# A nanobody against RecX: side chains at a helix-and-loop site

The site on the regulatory protein RecX from Candidatus Levybacteria poses a mixed chemical problem. Leucine and aromatic side chains lie among lysines and acids, so a binder has to cover greasy surface without stranding charges or backbone polar groups. All structures and binding outcomes here were computed, not measured.

Target sequence: MKKKKLSREDLFEIYLNNILKFIGYRSRSEKEIIDRLRKKKIDEKMISEIMAKLQEWKFIDDIAFAKQWIESRVVNRHKSIRLVRLELLKKGIKKEIIDSLFENLSKESDVISIEAIIRKKIKRLNIQDRNDLQKLSRYLLGKGFDWETVKEAINKFRKDSIIDQ

Starting nanobody: QVQLAESGGGLVQAGGSLRLSCAASGRTEDLLVMGWFRQAPGKERDFVAGILWLNDWTYYADSVKGRFTITRDNYKNTLYLQMDSLKPEDTAVYYCKGRYRDYSRNRYDSVWGQGTLVTVSS

Predicted complex (target, then binder):
């Protein structure tokens, strides 16, 4: 059992190095970093000093974080724009930043995402089967797409499947 | 665009040493931080050591502190990991990772090397 009292400088280095490890796994928003430090019962003055170093070293850039997050969640994972906007708000990204970034996305992004998902899923689903349709619909709604857009996309694919018969 | 290539892995007896290298090429002026991760069989990739590219601040996982040393050669854009007092539990595929600013896309990106196997026999 250690009885040696760590200096303030020792603690600063330990916590700074821990946060550098945290950032090393993936980009983090400013809020994520602050929340992590607060969970460790670090005094607020030391948190401010750590954040100042991270700012100086350019590890805090919520715009760059949000751009990377959008690509990962919308483009690569086909989440709806609405769901990803909520995720960014929860990550502490300012509304103005989110609005600016989504201004550059296509209005049809959700439709493209839904169609990509359906094309993959119908390889292993019977789109005419009621239970499979329910599973597909619940999956798409879980991705944050609205029901009317989901319904229209599913109906389009059901029509195309009948024609190909 | 930054590319990474690891080398220096191999078989070594417990208590021995190895030095891993990671050569960075491309737009290396955009690098912010580089580091080493490792993945043991059946486990997730774990952080090993990191170095801030512009000011050489180094930091380590507790399990390797005092045994491993991360360094770099600014001239060659090469990252090194000197591994001393190796133990069988250090056996893993070691990956180099770089984080850089992509100014054309105004975002951060990361790049991984393909990995180099280190085996420590008892």
């Amino acid at each position: 059992m250690k009885k040696k009292k760590l200096s303030r400088e020792d603690l600063f280095e330990i916590y700074l190095n821990n946060i550098l490890k945290f950032i090393g796994y993936r980009s983090r928003s400013e809020k994520e970093i602050i929340d992590r430090l607060r969970k460790k019962k670090i005094d607020e003055k030391m948190i401010s000093e750590i954040m100042a170093k991270l700012q100086e070293w350019k590890f805090i850039d919520d715009i760059a974080f949000a751009k990377q997050w959008i690509e990962s969640r919308v483009v690569n994972r086909h989440k709806s724009i609405r769901l990803v906007r909520l995720e960014l708000l929860k990550k502490g990204i300012k509304k103005e930043i989110i609005d600016s970034l989504f201004e550059n996305l296509s209005k049809e992004s959700d439709v493209i995402s839904i169609e990509a998902i359906i094309r993959k899923k119908i390889k292993r689903l019977n789109i005419q089967d009621r239970n499979d349709l329910q599973k597909l619909s619940r999956y798409l709604l879980g991705k944050g797409f609205d029901w009317e857009t989901v319904k229209e996309a599913i109906n389009k694919f059901r029509k195309d499947s009948i024609i190909d018969q | 665009q930054v590319q990474l290539a690891e080398s220096g892995g191999g078989l070594v007896q417990a208590g021995g040493s190895l030095r891993l290298s990671c050569a960075a090429s491309g737009r290396t002026e955009d690098l912010l931080v580089m580091g080493w991760f490792r993945q043991a069989p059946g486990k997730e990739r774990d952080f090993v050591a990191g170095i801030l590219w512009l000011n050489d601040w180094t930091y380590y996982a507790d399990s390797v502190k005092g045994r491993f040393t991360i360094t770099r050669d600014n001239y060659k854009n090469t990252l090194y990991l000197q591994m001393d007092s190796l133990k069988p539990e250090d056996t893993a595929v070691y990956y180099c990772k770089g984080r850089y600013r992509d100014y054309s896309r105004n975002r951060y990106d990361s790049v991984w090397g393909q990995g180099t196997l280190v085996t420590v026999s008892s």

Numbering is sequential along each chain, not by an antibody scheme. Each variant was compared with its parent, the best design up to that point. Residues belong to the binder unless assigned to RecX or the target.

## Arginine in place of Trp57, threonine in place of Tyr108

Trp57 in CDR2 lay against target Glu13, Leu16 and Trp57 and hydrogen-bonded to RecX Asn17. Tyr108 in CDR3 touched target Asp61 and Ala64 and bonded to the backbone of RecX Lys58. After these edits, the binder was predicted to hold RecX more loosely than its parent. No reliable pose emerged, and either lost ring could have been responsible.

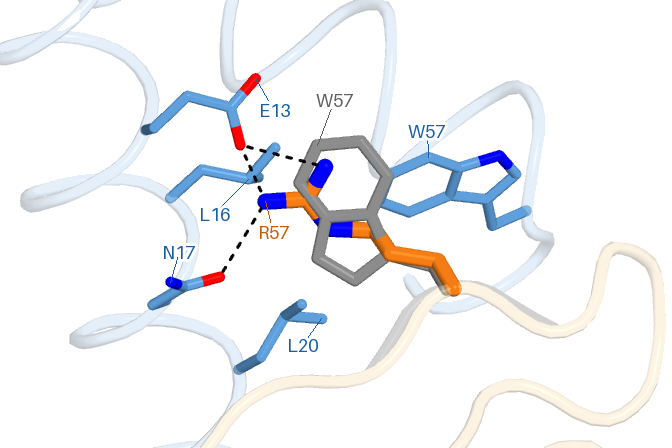
Arginine (orange) in place of Trp57 (gray), with target Glu13, Leu16, Asn17, Leu20 and Trp57 (blue). Dashes in these pictures mark polar contacts in a single prediction; the description keeps to bonds found in a majority of the models.

## Isoleucine in place of Leu52

Leu52 in CDR2 met a hydrophobic patch formed by target Leu20, Trp57 and Phe59. This variant's predicted binding was weaker than the parent's, and its placement was uncertain. Since the two residues are isomers, shape probably mattered more than hydrophobicity.

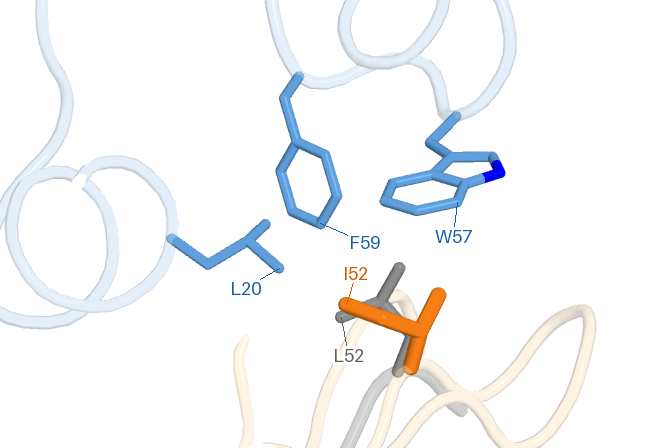
Isoleucine in place of Leu52, with target Leu20, Trp57 and Phe59.

## Valine in place of Leu52, tyrosine in place of Trp57 and Arg107, glutamate in place of Ser110

Leu52 and Trp57 held the contacts just described. Arg107 touched target Lys67 and formed a salt bridge with RecX Glu71, while Ser110 had no steady partner. Owing to these edits, the modelled complex strengthened, and the variant became the parent.

Val52 still reached target Trp57 and Phe59. Tyr57 kept the hydrogen bond to RecX Asn17 and added contact with target Leu20. Tyr107 traded the salt bridge for a seat against RecX Ala64 and Lys67, and Glu110 only grazed the target. Better fitting of nonpolar surfaces may explain the gain, but no edit could be credited alone.

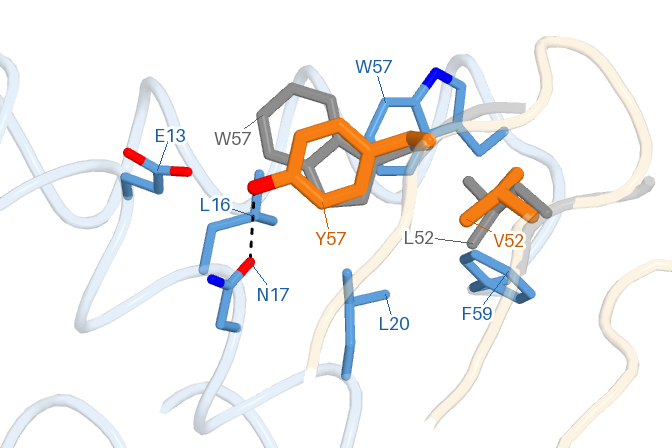
Tyrosine in place of Trp57 and valine in place of Leu52, with target Leu16, Asn17, Leu20, Trp57 and Phe59.

## Arginine in place of Tyr57

Tyr57 covered target Leu16, Asn17, Leu20 and Trp57. Arginine here was predicted to be detrimental to binding. It kept the hydrogen bond to RecX Asn17 and gained a salt bridge to target Glu13, but left RecX Leu20, which Val52 now touched. An exposed ion pair was probably poor compensation for a ring lying on hydrophobic surface.

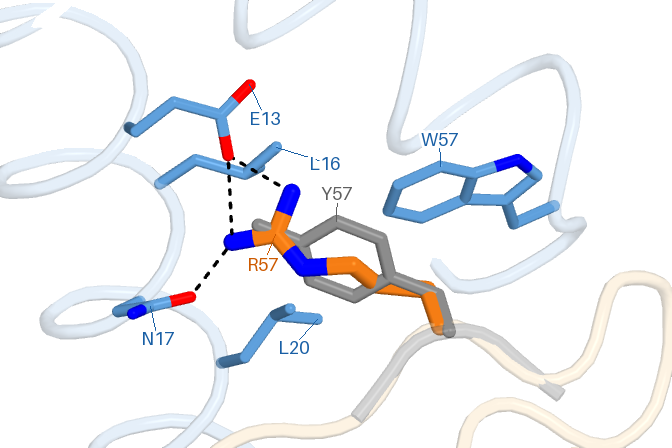
Arginine in place of Tyr57, with target Glu13, Leu16, Asn17, Leu20 and Trp57.

## Phenylalanine in place of Arg99, tyrosine in place of Ser104

In CDR3, Arg99 rested against target Ser27, and Ser104 made no lasting contact. The binder with both edits was predicted to outbind its parent and was carried forward.

Phe99 reached target Phe59 as well as Ser27. Tyr108 gained RecX Phe65, Val52 lost RecX Phe59, and Tyr104 found no steady partner. The new meeting of aromatic rings at position 99 was the likelier cause, though that edit was never tested alone.

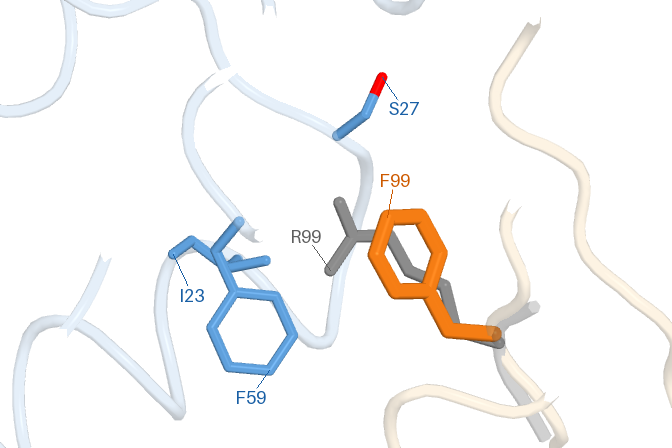
Phenylalanine in place of Arg99, with target Ile23, Ser27 and Phe59.

## Tyrosine in place of Arg101, threonine in place of Tyr108

Arg101 formed a salt bridge with target Asp61. Tyr108 sat among RecX Ser27, Asp61, Ala64 and Phe65 and hydrogen-bonded to the target backbone at Lys58, Phe59 and Asp61. After these edits, the predicted hold on RecX was far looser, with no dependable pose. Tyrosine cannot replace arginine's charge, and threonine is probably too short to reach where Tyr108 did.

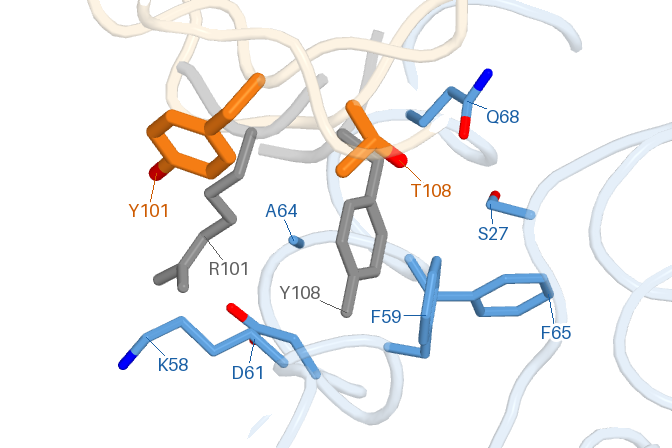
Threonine in place of Tyr108 and tyrosine in place of Arg101, with target Lys58, Phe59, Asp61, Ala64 and Phe65.

## Valine in place of Tyr59, arginine in place of Lys97, lysine in place of Arg101, tryptophan in place of Tyr108

Tyr59 touched target Asn17 and Leu20, and Lys97 hydrogen-bonded to the backbone of RecX Gly24 and Tyr25. Arg101 and Tyr108 both engaged target Asp61. This variant's computed binding was much weaker than the parent's.

The nanobody docked differently, with Trp108 at target Phe12, Lys101 at RecX Glu13, and Arg97 paired with target Glu56 but close to the like charge of RecX Lys53. Keeping charge and aromaticity was apparently not enough to preserve the original fit.

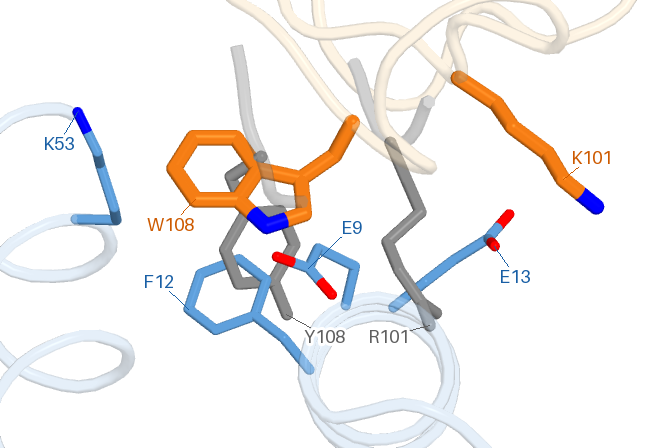
Tryptophan in place of Tyr108 and lysine in place of Arg101, with the old binder laid onto the new pose near target Glu9, Phe12, Glu13 and Lys53.

## Phenylalanine in place of Leu32, aspartate in place of Asn55, proline in place of Lys97, lysine in place of Arg105

Leu32 touched target Phe59, Asn55 met RecX Trp57, Lys97 bonded to the target backbone, and Arg105 brushed RecX Lys67. Owing to these edits, the modelled complex weakened greatly, and its geometry was uncertain. Proline cannot supply lysine's hydrogen bonds and may distort the base of CDR3, but the other edits could have contributed.

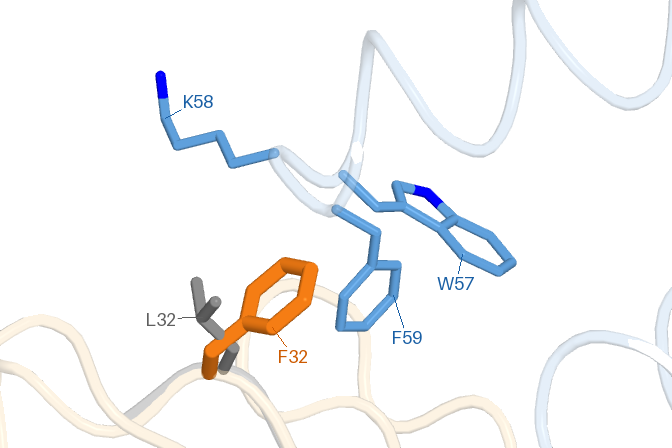
Phenylalanine in place of Leu32, laid onto the earlier design's pose beside target Trp57, Lys58 and Phe59.

## Glycine in place of Arg105

Arg105 made only glancing contact with target Lys67. Glycine here was predicted to be strongly detrimental to binding. It had no steady partner, and so small a contact loss did not explain the result. Glycine may have made CDR3 too flexible.

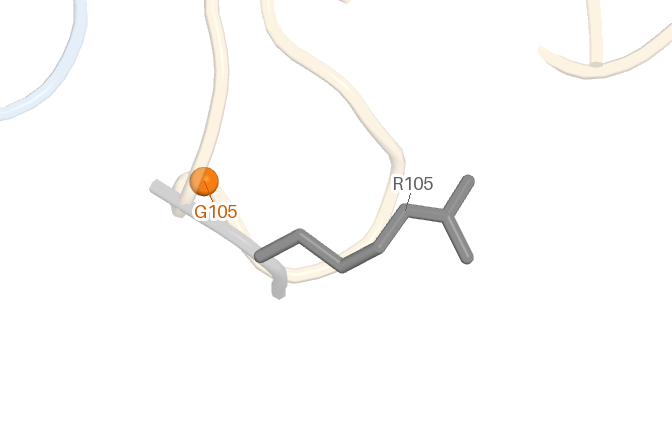
Glycine in place of Arg105, with the old binder laid onto the new pose and no target residue near enough to draw.

## Phenylalanine in place of Leu32, serine in place of Val52, methionine in place of Arg105, tyrosine in place of Asn106

Leu32 and Val52 touched target Phe59 and Trp57, respectively, while Arg105 and Asn106 skimmed the helix carrying RecX Lys67. The binder with these edits was predicted to fall far short of its parent and could not be placed reliably. A hydroxyl against the hydrophobic patch and the loss of Arg105 were both plausible causes.

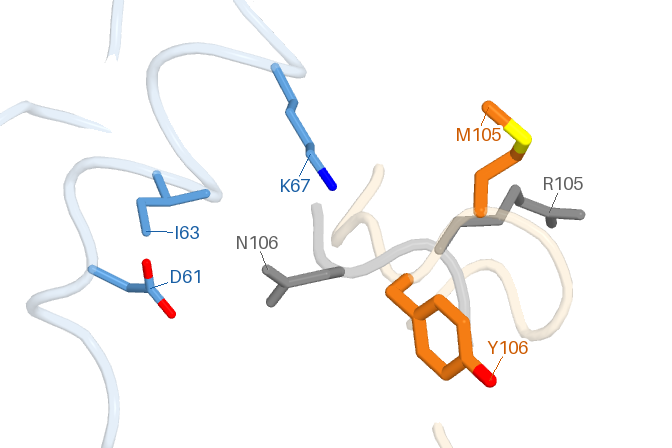
Tyrosine in place of Asn106 and methionine in place of Arg105, laid onto the earlier design's pose near target Asp61, Ile63 and Lys67.

## Tryptophan in place of Leu32, glutamine in place of Tyr57

Leu32 lay against target Phe59, and Tyr57 spanned RecX Leu16, Asn17, Leu20 and Trp57. After these edits, the binder was expected to hold RecX much more loosely. No convincing pose was found. Glutamine can hydrogen-bond but lacks a broad nonpolar face, and tryptophan may have crowded position 32.

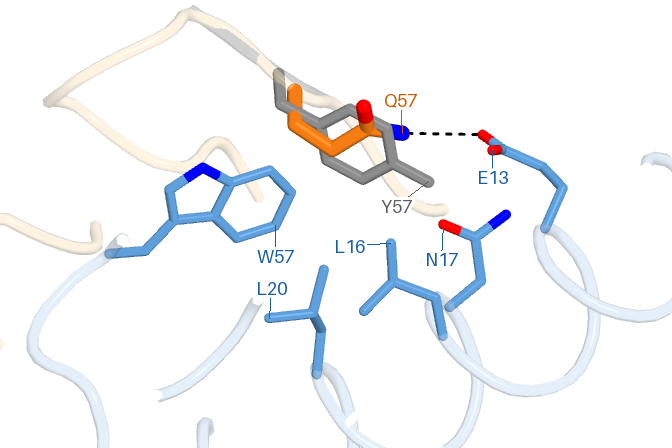
Glutamine in place of Tyr57, with target Leu16, Asn17, Leu20 and Trp57.

## Phenylalanine in place of Tyr59, tryptophan in place of Tyr103

Tyr59 rested on target Asn17 and Leu20, and Tyr103 just reached RecX Lys58. This variant's predicted binding was weaker than the parent's. Yet Phe59 kept those partners and added target Lys21, while Trp103 settled against RecX Lys58. The contacts did not account for the loss.

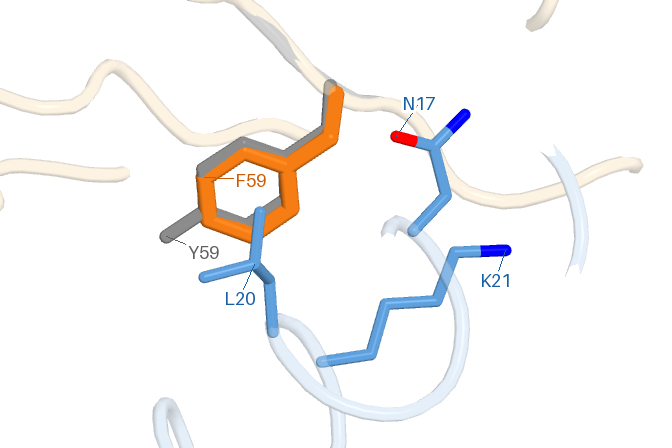
Phenylalanine in place of Tyr59, with target Asn17, Leu20 and Lys21.

## Leucine in place of Val33

Val33 in CDR1 touched target Phe59. Owing to this edit, the modelled complex strengthened, and the variant became the parent. Leu33 kept the same partner, while Val52 regained target Leu20 and Phe59 and the binder's Phe99 reached RecX Ile23. The extra carbon probably filled spare room and seated the neighbouring side chains more snugly.

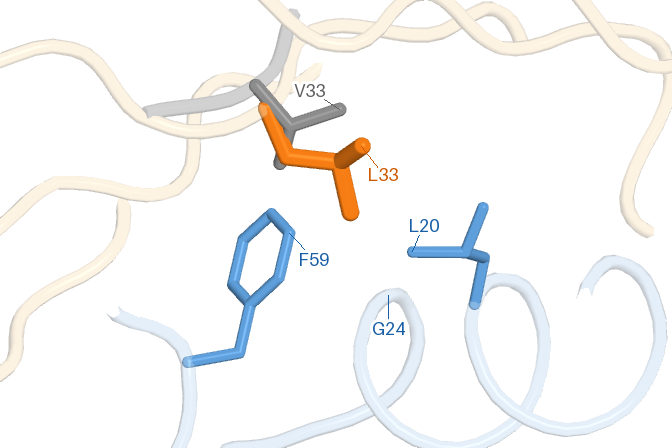
Leucine in place of Val33, with target Leu20, Gly24 and Phe59.

## Valine in place of Leu33, arginine in place of Tyr57, methionine in place of Phe99, threonine in place of Tyr108

Leu33 and Phe99 shared target Phe59, Tyr57 covered RecX Leu16 and Leu20, and Tyr108 bonded to the loop around target Asp61. Together, the edits were predicted to be severely detrimental. The pose changed, leaving Arg57 at target Gly24, Met99 at RecX Trp57 and Thr108 hardly touching. The edits at 33 and 57 restored residues that had each fared worse in single comparisons, and losing more rings probably compounded this.

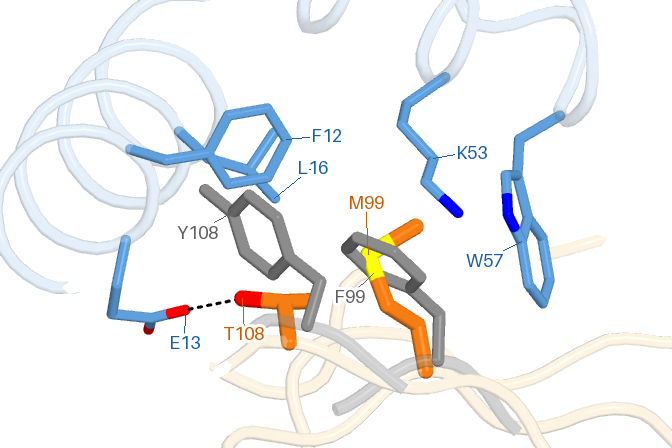
Threonine in place of Tyr108 and methionine in place of Phe99, with the old binder laid onto the new pose near target Phe12, Glu13, Leu16 and Trp57.

## Phenylalanine in place of Leu32, tryptophan in place of Tyr107

Leu32 touched target Phe59, and Tyr107 lay along RecX Ala64, Lys67 and Gln68. The binder with these larger rings was predicted to underperform its parent. Both kept their partners, and Trp107 added target Glu71. However, the binder's Phe99 shifted from RecX Ser27 and Phe59 to Gly24 and Arg26, and Tyr108 lost target Ser27. Bulk at the edges may have disturbed the centre.

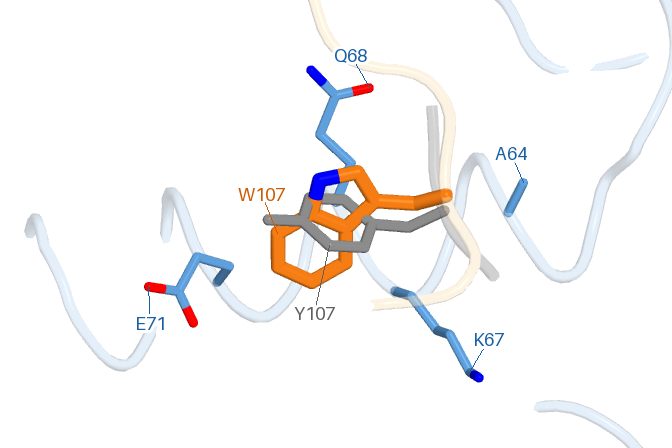
Tryptophan in place of Tyr107, with target Ala64, Lys67, Gln68 and Glu71.

## Isoleucine in place of Val52, tyrosine in place of Arg101, asparagine in place of Arg105, leucine in place of Tyr107

Val52 occupied the hydrophobic patch, Arg101 paired with target Asp61, and the backbone of Arg105 bonded to RecX Lys67, which Tyr107 also touched. After these edits, the predicted hold was far looser, and no trustworthy pose remained. The edits could not be separated, although isoleucine at 52 had already fared poorly alone.

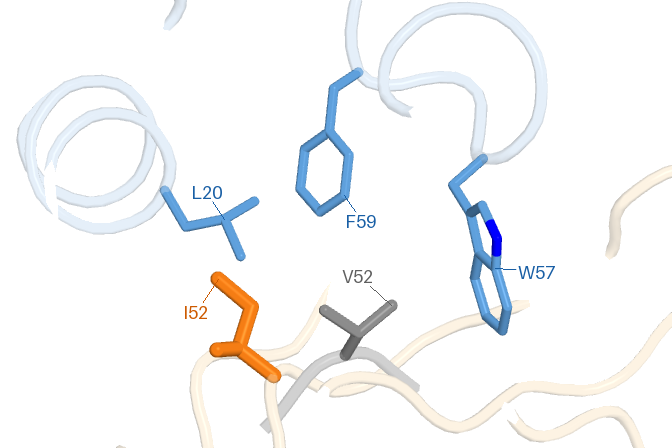
Isoleucine in place of Val52, with target Leu20, Trp57 and Phe59.

## What the predictions favor on RecX

The best design was the variant that introduced Leu33. It also carried Val52, Tyr57, Phe99, Tyr104, Tyr107 and Glu110. Its predicted binding was far better than that of the starting nanobody, with moderate confidence in the interface.

Final sequence: QVQLAESGGGLVQAGGSLRLSCAASGRTEDLLLMGWFRQAPGKERDFVAGIVWLNDYTYYADSVKGRFTITRDNYKNTLYLQMDSLKPEDTAVYYCKGFYRDYYRNYYDEVWGQGTLVTVSS

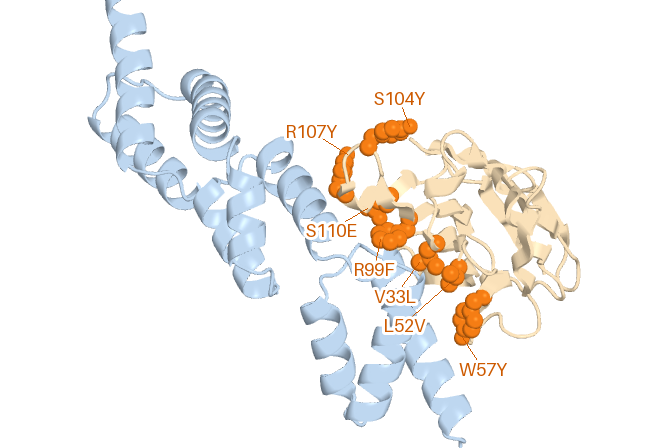
The final complex, with RecX pale blue, the binder pale orange and side chains that differ from the start as orange spheres.

The predictions favored close nonpolar cover of target Leu20, Trp57 and Phe59, using leucine at 32 and 33, valine at 52 and phenylalanine at 99. At 57 they favored an aromatic ring able to hydrogen-bond to RecX Asn17. Tyr59 flanked this patch, framework Phe37 and Phe47 covered target Tyr25, and Tyr107 lay along the helix at RecX Lys67.

The favored polar anchors were Lys97 and Tyr108 against the target backbone and Arg101 against RecX Asp61. Every variant that changed them fared worse, though always alongside other edits. Arg105 was worth keeping despite its slender contact.

The clearest things to avoid were isoleucine at 52, arginine at 57 and glycine at 105, each unfavorable alone. Aromatic rings at 32 appeared only in losing combinations. An added salt bridge or a larger ring did not by itself assure better predicted binding.